# Nanobody binding to an archaeal nicotinamide-nucleotide adenylyltransferase

The starting design was a nanobody (VHH) that sat with all three CDR loops against its target, an archaeal nicotinamide-nucleotide adenylyltransferase. All structures and binding effects here are model predictions, and experiments might show something different.

Target: MKRSKPVSLFIGRFQPFHRGHLSALRWIAARSSKVIVAIGSADKGYEPENPFTSSERIRMVRGQLKDAGLLKKCLIAQVTDVNDNNRWVQHVDANVPKYDMAYSNNALVKRLMRKAGREVGAIPFFKRAVYDATKIRGRMRQGREWQARVPRKVLFVLKRMKAEERVRGL

Starting design: EVQLVESGGGLVQAGGSLGLSCSASGLDFDDAVMGWYRQAPGKQREFVARIFGDIFPEYADTVKGRFTISRDNAKNTVYLQMNSLKPEDTAVYYCSSNSAGFSTYWGQGTLVTVSS

Predicted structure:
Amino acid sequence: MKRSKPVSLFIGRFQPFHRGHLSALRWIAARSSKVIVAIGSADKGYEPENPFTSSERIRMVRGQLKDAGLLKKCLIAQVTDVNDNNRWVQHVDANVPKYDMAYSNNALVKRLMRKAGREVGAIPFFKRAVYDATKIRGRMRQGREWQARVPRKVLFVLKRMKAEERVRGL
Amino acid sequence: EVQLVESGGGLVQAGGSLGLSCSASGLDFDDAVMGWYRQAPGKQREFVARIFGDIFPEYADTVKGRFTISRDNAKNTVYLQMNSLKPEDTAVYYCSSNSAGFSTYWGQGTLVTVSS
Repeated sequence: MKRSKPVSLFIGRFQPFHRGHLSALRWIAARSSKVIVAIGSADKGYEPENPFTSSERIRMVRGQLKDAGLLKKCLIAQVTDVNDNNRWVQHVDANVPKYDMAYSNNALVKRLMRKAGREVGAIPFFKRAVYDATKIRGRMRQGREWQARVPRKVLFVLKRMKAEERVRGL
Repeated sequence: EVQLVESGGGLVQAGGSLGLSCSASGLDFDDAVMGWYRQAPGKQREFVARIFGDIFPEYADTVKGRFTISRDNAKNTVYLQMNSLKPEDTAVYYCSSNSAGFSTYWGQGTLVTVSS
């Protein structure tokens, strides 16, 4: 008899959700019974490093999960910031369902989860030099091509909200 | 202007069942964590159940196996089915809504009385 797959937490800012995030999420979902996609810094928006609100990021992620056939397996959750690394994991746990395995591309997040005794999984490399949210936002600011770096449903949301204009004005 | 309105409370004999519902307005219901808390006379409000989306219910140990939380996102309504009721379940039951550590909103409560 096969053991049940774990419930996995995938936490990131998704500013914006890009093709690297989608590839990681597909890989995680294949190894999970359910996936909690937690949008970090949910209280941030209209800032240079956090230009998109949580509502906008939810729209991007939900639309792309539906297109990818993953929506029924995933919960989209939100987690606001706390200004105390020692309380951060407890704050996450209070705001998401119980999970068995955590995944993140962020080294600090991984360290905090391990320090709190949470299991942290490894995600395979998915072209990190290309699929990087900071570089995507930079290209928006400079008027350079960024559209191929995001999934089609995310691109639709970013175009309708005039993401380039917002990023340049920040 | 978030409004949470509970209904379904009443008097029931021990061993019986009762279904509660909570209608929500003024919020992004699909994204909210919906829940139920209860407060018996002279006691603090305690967690009963919550549901993340439609696939992650969680329960207090004291009600696990007896109570079932569910939601209908099309109707903006969360439900609590209470089976095998005990006198200890007598309380005012409150609907709750929370999103991501933002404000928690509460309904007015509905009284459930379980007689022996």

Residues are numbered sequentially along each chain, without an antibody numbering scheme. In CDR2, F52 and F56 covered a largely hydrophobic target patch around L75 and P97, while R50 and E58 hydrogen bonded to the target backbone at A94 and K98, respectively. CDR3 used its own backbone to bond to target T80 and N95, and CDR1 lay against the target helix bearing I58 and R62.

## Contacts across the three loops

The F102P mutant replaced a CDR3 ring that rested on target D43 and T80. It was predicted to destabilize the complex, and no reliable binding pose emerged. Proline may have constrained the loop unfavorably.

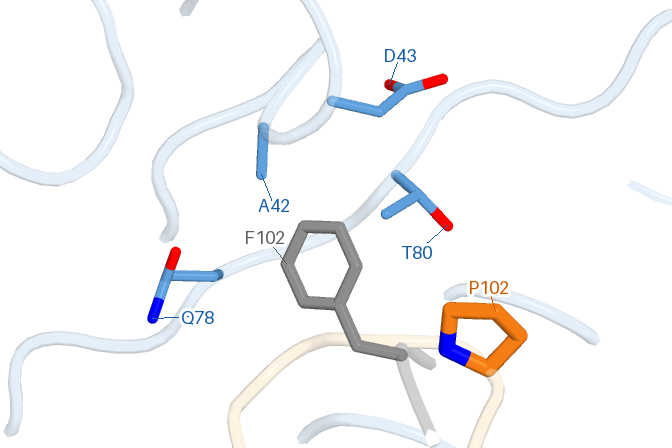
F102P laid onto the earlier pose near target D43 and T80, with the old side chain gray, the new one orange and target residues blue. Dashes in these pictures mark polar contacts in a single prediction; some don't hold up in repeat predictions, and the text doesn't count them.

In CDR2, I55W enlarged a residue whose backbone hydrogen bonded to target K34. The modelled interface deteriorated. The mutant could not be placed with confidence, leaving no contacts to explain why.

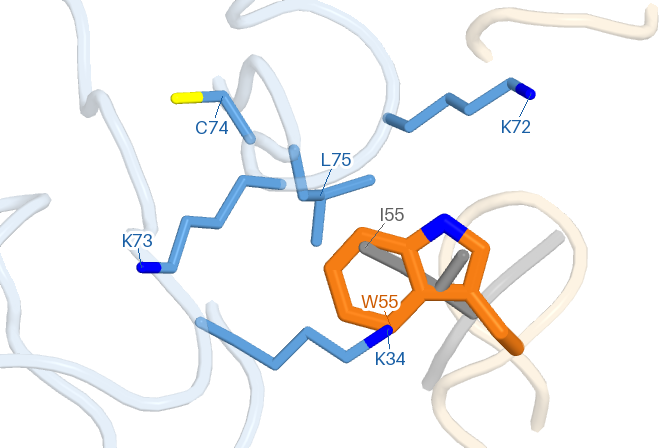
I55W beside target K34, C74 and L75.

G53P and F56V were made together. Binder G53 only grazed target L75, whereas F56 lay against target V7, K34, I36, L75 and P97. The pair was predicted to destabilize the complex, and the pose became uncertain. Valine may have been too short to cover the patch, or proline may have distorted the loop.

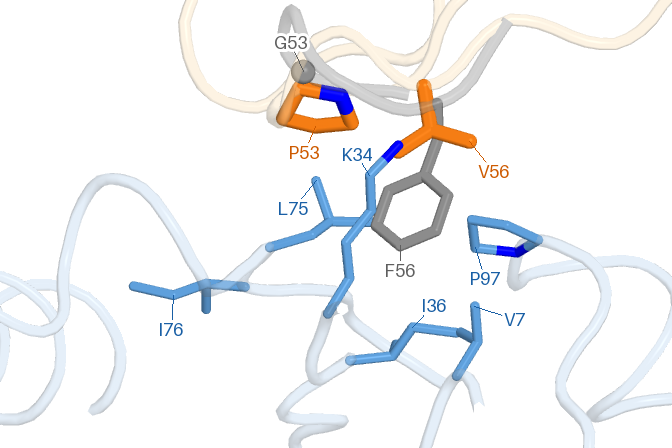
G53P and F56V laid onto the earlier pose, with target V7, I36, L75 and P97.

The next mutant combined D31P with G101Y. Binder D31 touched target I58 and formed a salt bridge with R62, and the G101 backbone bonded to target N95. The modelled interface deteriorated, with no dependable pose. Either a stiffer CDR1 lacking its charge or a bulkier CDR3 could have been responsible.

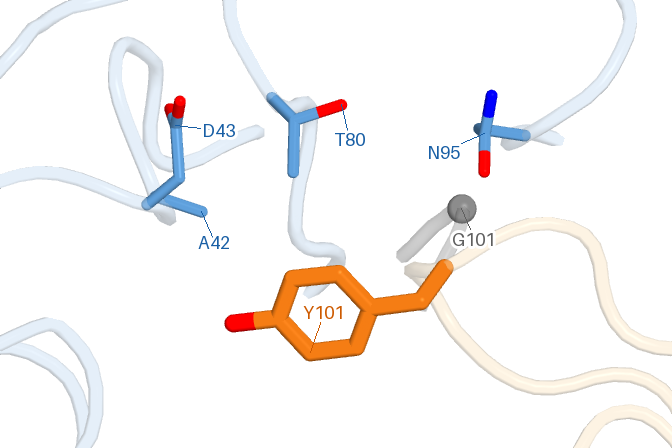
G101Y near target D43, T80 and N95.

D31Y changed the same salt-bridging residue, this time alongside N98R at a CDR3 position that brushed target N95. Together they were predicted to stabilize the complex, and both were carried forward. Y31 kept the contact with target I58 without the salt bridge, and R98 lay only lightly against target A94 and N95. Binder R50 lost its bond to target A94, and F102 its contact with target D43. Tyrosine may suit the nonpolar I58, but the contacts did not clearly explain the gain, and neither mutation was tested alone.

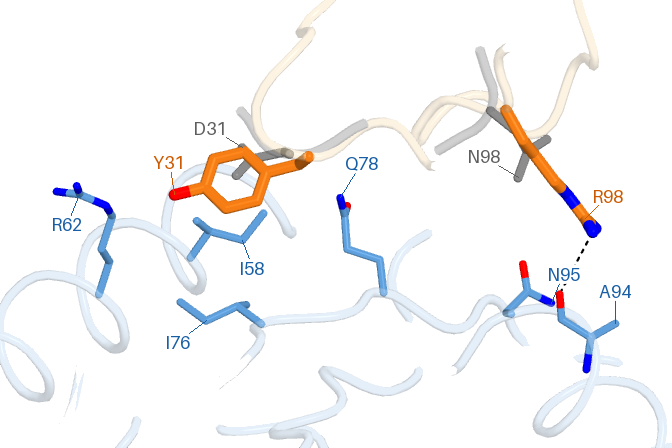
D31Y and N98R with target I58, R62, A94 and N95.

## CDR2 along the target's strands, and the neighboring CDR3

I55W was then made in the best design so far, where I55 touched target C74 as well as bonding through its backbone to K34. The modelled interface deteriorated. W55 hardly reached target K34, and binder F56 lost contact with target V7 and I36, although R50 regained its bond to target A94. The larger residue may have shifted its neighbor partly off the hydrophobic patch.

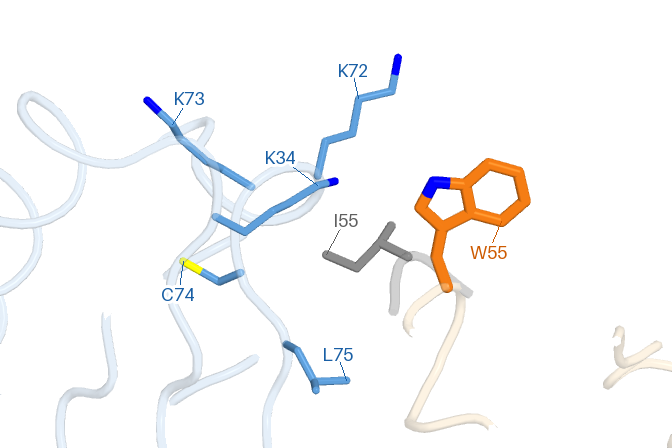
I55W with target K34, K72, K73 and C74.

I55M altered that same contact with target K34 and C74, while E58G removed a binder side chain that rested on target P97 and bonded to the K98 backbone. This mutant was predicted to destabilize the complex. M55 leaned on target K34 without the hydrogen bond, and G58 made no lasting contact. Losing polar anchors on both sides of F56 was a plausible cause.

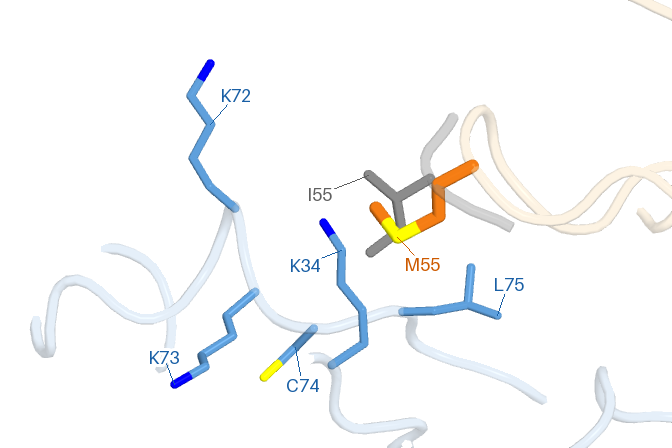
I55M next to target K34, C74 and L75.

F56I and R98L changed the binder ring covering target V7, K34, I36, L75 and P97, and the arginine lying loosely by target A94 and N95. The modelled interface deteriorated sharply, and no trustworthy pose was found. As with valine, a smaller side chain at position 56 may have left the patch poorly covered, though both mutants carried a second change.

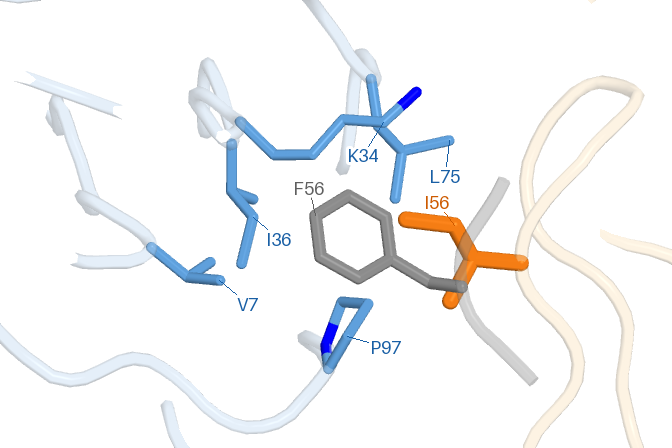
F56I among target V7, K34, I36, L75 and P97.

Another mutant paired I55W, at the contact with target K34 and C74, with A100G, where the alanine rested on target Q78. The modelled interface improved, and this became the best design so far. G100 formed backbone hydrogen bonds with target T80 and N95, including one between the two main chains at T80, and R50 gained bonds to the target backbone at A94 and V96. W55 had no persistent contact, and F56 again lost target V7 and I36. Since I55W alone had set back the same parent, the gain probably came from A100G, whose missing methyl group may have let CDR3 settle closer.

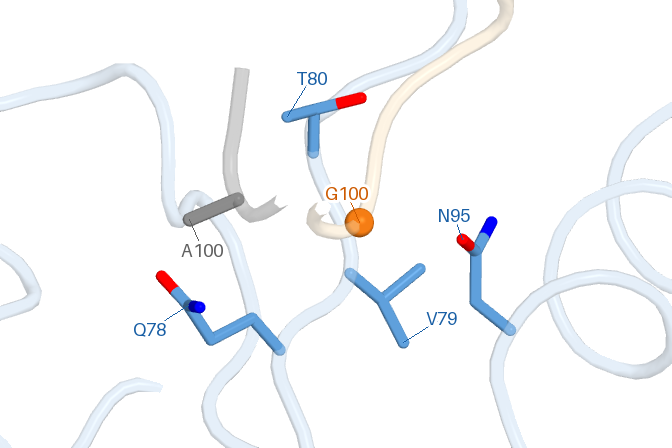
A100G with target Q78, T80 and N95, the old binder laid onto the new pose.

## CDR3 and the surface around target N95

R50P and G101A replaced a binder arginine that bonded to the target backbone at D93, A94 and V96, and a glycine whose backbone bonded to target N95. They were predicted to destabilize the complex severely. The nanobody had no convincing pose. Proline cannot donate hydrogen bonds as arginine does and may also have disturbed the fold, but the alanine could have shared the blame.

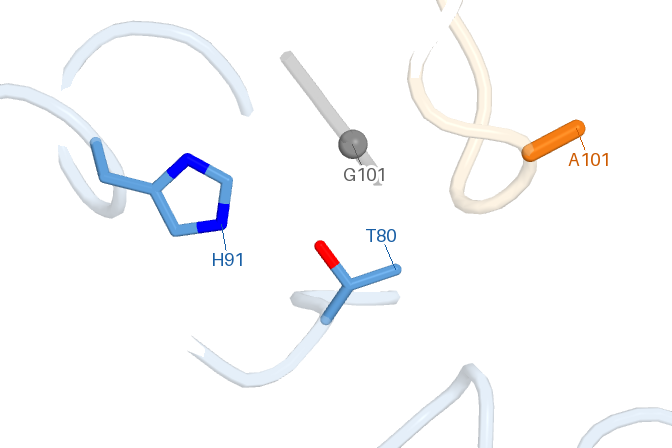
G101A laid onto the earlier pose beside target T80 and H91.

R98M and S99A removed two polar groups from CDR3, where R98 now hydrogen bonded to target N95 and S99 skimmed target Q78 and N95. The modelled interface deteriorated. Both new residues made only glancing contact, and R50 lost its bond to target V96. The missing hydrogen bonds apparently outweighed new packing of F102 against target D43 and T80.

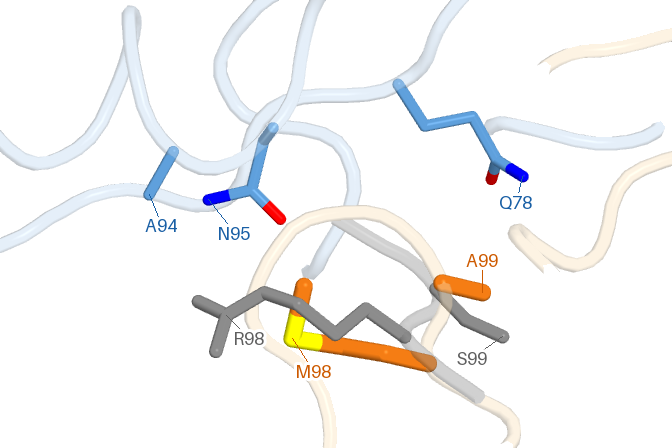
R98M and S99A near target Q78, A94 and N95.

G101A was also made alone, adding a methyl group where the binder backbone bonded to target N95. The mutation was predicted to destabilize the complex. A101 lost that bond and merely brushed target T80, H91 and N95, suggesting that the loop needed glycine's small size or backbone freedom here.

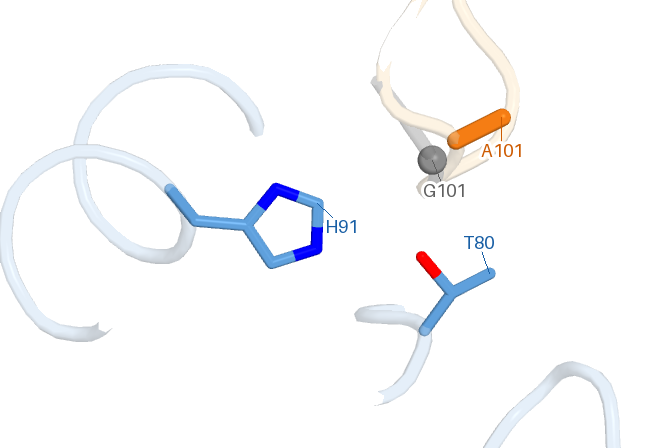
G101A with target T80 and H91.

V33Q lengthened a CDR1 residue that scarcely reached target N95, and F102G removed a ring now lying on target V82 and H91. The modelled interface was about as good as before, and the pair was not kept. Q33 bonded to the target A94 backbone. G101 gained backbone bonds to target T80 and H91, while G100 lost its bonds to T80 and N95. The new polar contacts may have offset the losses, so the ring appeared dispensable in this combination.

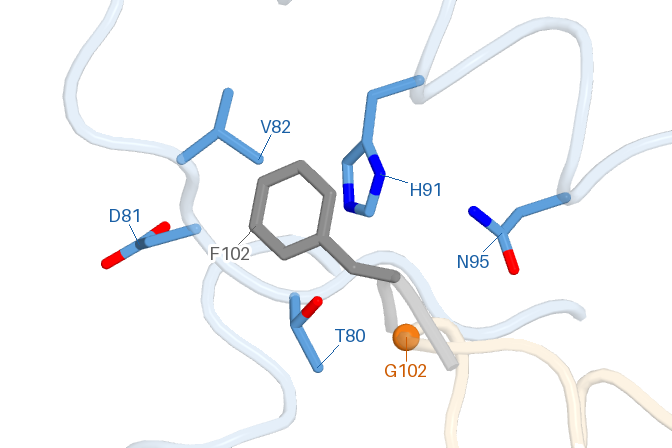
F102G near target T80, V82, H91 and N95.

G53K and F102N changed the CDR2 glycine at the edge of target L75 and the same ring on target V82 and H91. A large destabilization of the complex was predicted, with no well-defined pose. Because removing the ring had been tolerated alongside V33Q, lysine crowding CDR2 was a reasonable suspect, although asparagine could have carried its own cost.

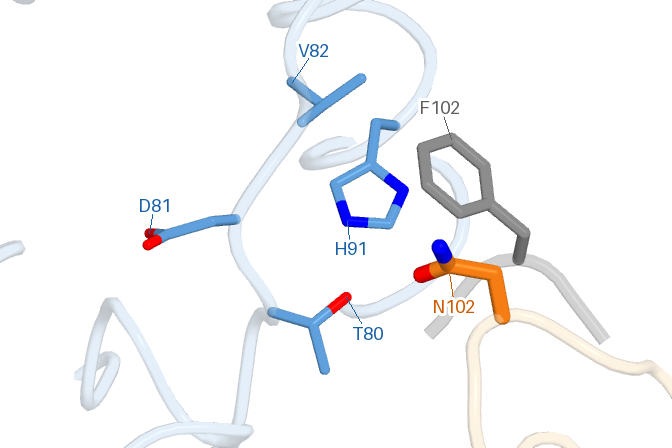
F102N laid onto the earlier pose near target T80, V82 and H91.

## The hydrophobic patch and the target's T80 loop

F56W enlarged the CDR2 aromatic residue, which in the best design so far rested only on target P97. The modelled interface improved greatly, and the mutation was kept. W56 reached target V7, K34, I36, L75 and P97. Its broader indole ring probably restored coverage of the nonpolar side chains and the aliphatic stem of K34, consistent with the setbacks in mutants carrying valine or isoleucine there.

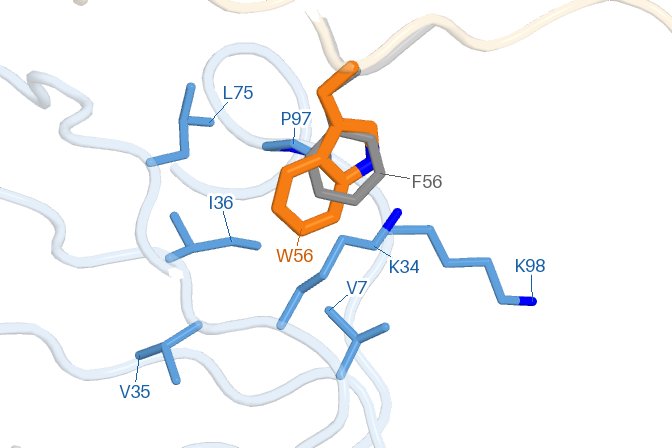
F56W among target V7, K34, I36, L75 and P97.

G100K and G101W put large side chains on the CDR3 glycines, whose backbones between them bonded to target T80, H91 and N95. This mutant was predicted to destabilize the complex strongly. K100 bonded to target S54, lay against Q78 and T80, and kept a backbone bond to T80, while W101 touched target D43. However, these positions lost their bonds to target H91 and N95, and binder R98 also let go of N95. The added side-chain contacts seemed a poor exchange for the close backbone fit.

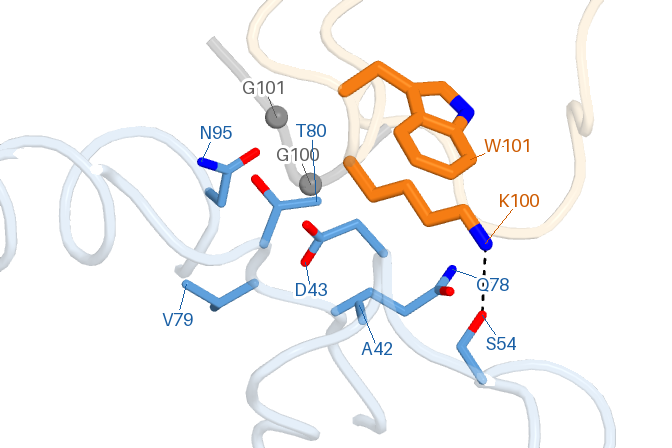
G100K and G101W with target D43, S54, Q78, T80 and N95.

## The whole interface

The best design overall carried D31Y, I55W, F56W, N98R and A100G. Its interface was modelled with confidence and was much improved over the start.

Final design: EVQLVESGGGLVQAGGSLGLSCSASGLDFDYAVMGWYRQAPGKQREFVARIFGDWWPEYADTVKGRFTISRDNAKNTVYLQMNSLKPEDTAVYYCSSRSGGFSTYWGQGTLVTVSS

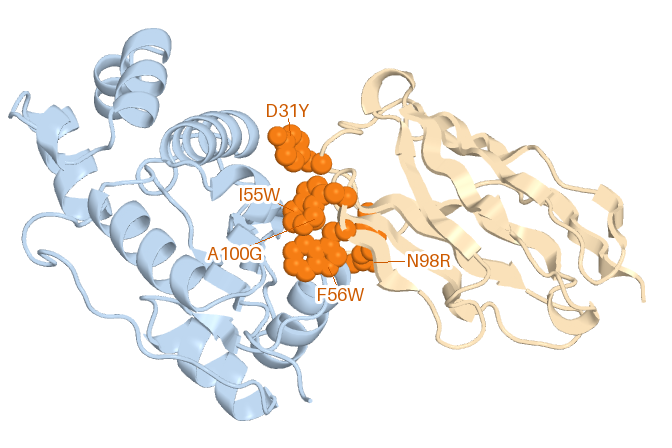
The final complex, with the target pale blue, the binder pale orange and side chains that differ from the start as orange spheres.

The predictions favored a binder with an aromatic CDR2 and a compact CDR3 tip. Tryptophan at binder position 56 best covered the target's V7, I36, L75 and P97 patch, with F52 beside it. Glycines at 100 and 101 suited backbone bonding to target T80, H91 and N95. Long polar side chains supported both regions: R50 and E58 reached the target backbone, and R98 bonded to target A94 and N95.

Evidence was weaker for Y31 on target I58, for F102 on target V82, R87 and H91, and for W55, which ended up against target K34, C74 and L75 but was unfavorable when introduced alone. The predictions argued against side chains at binder positions 100 and 101 and proline at 102. Less directly, from paired mutations, they also disfavored shrinking position 56, replacing G53, or removing the hydrogen-bonding side chains at 50, 58 and 98.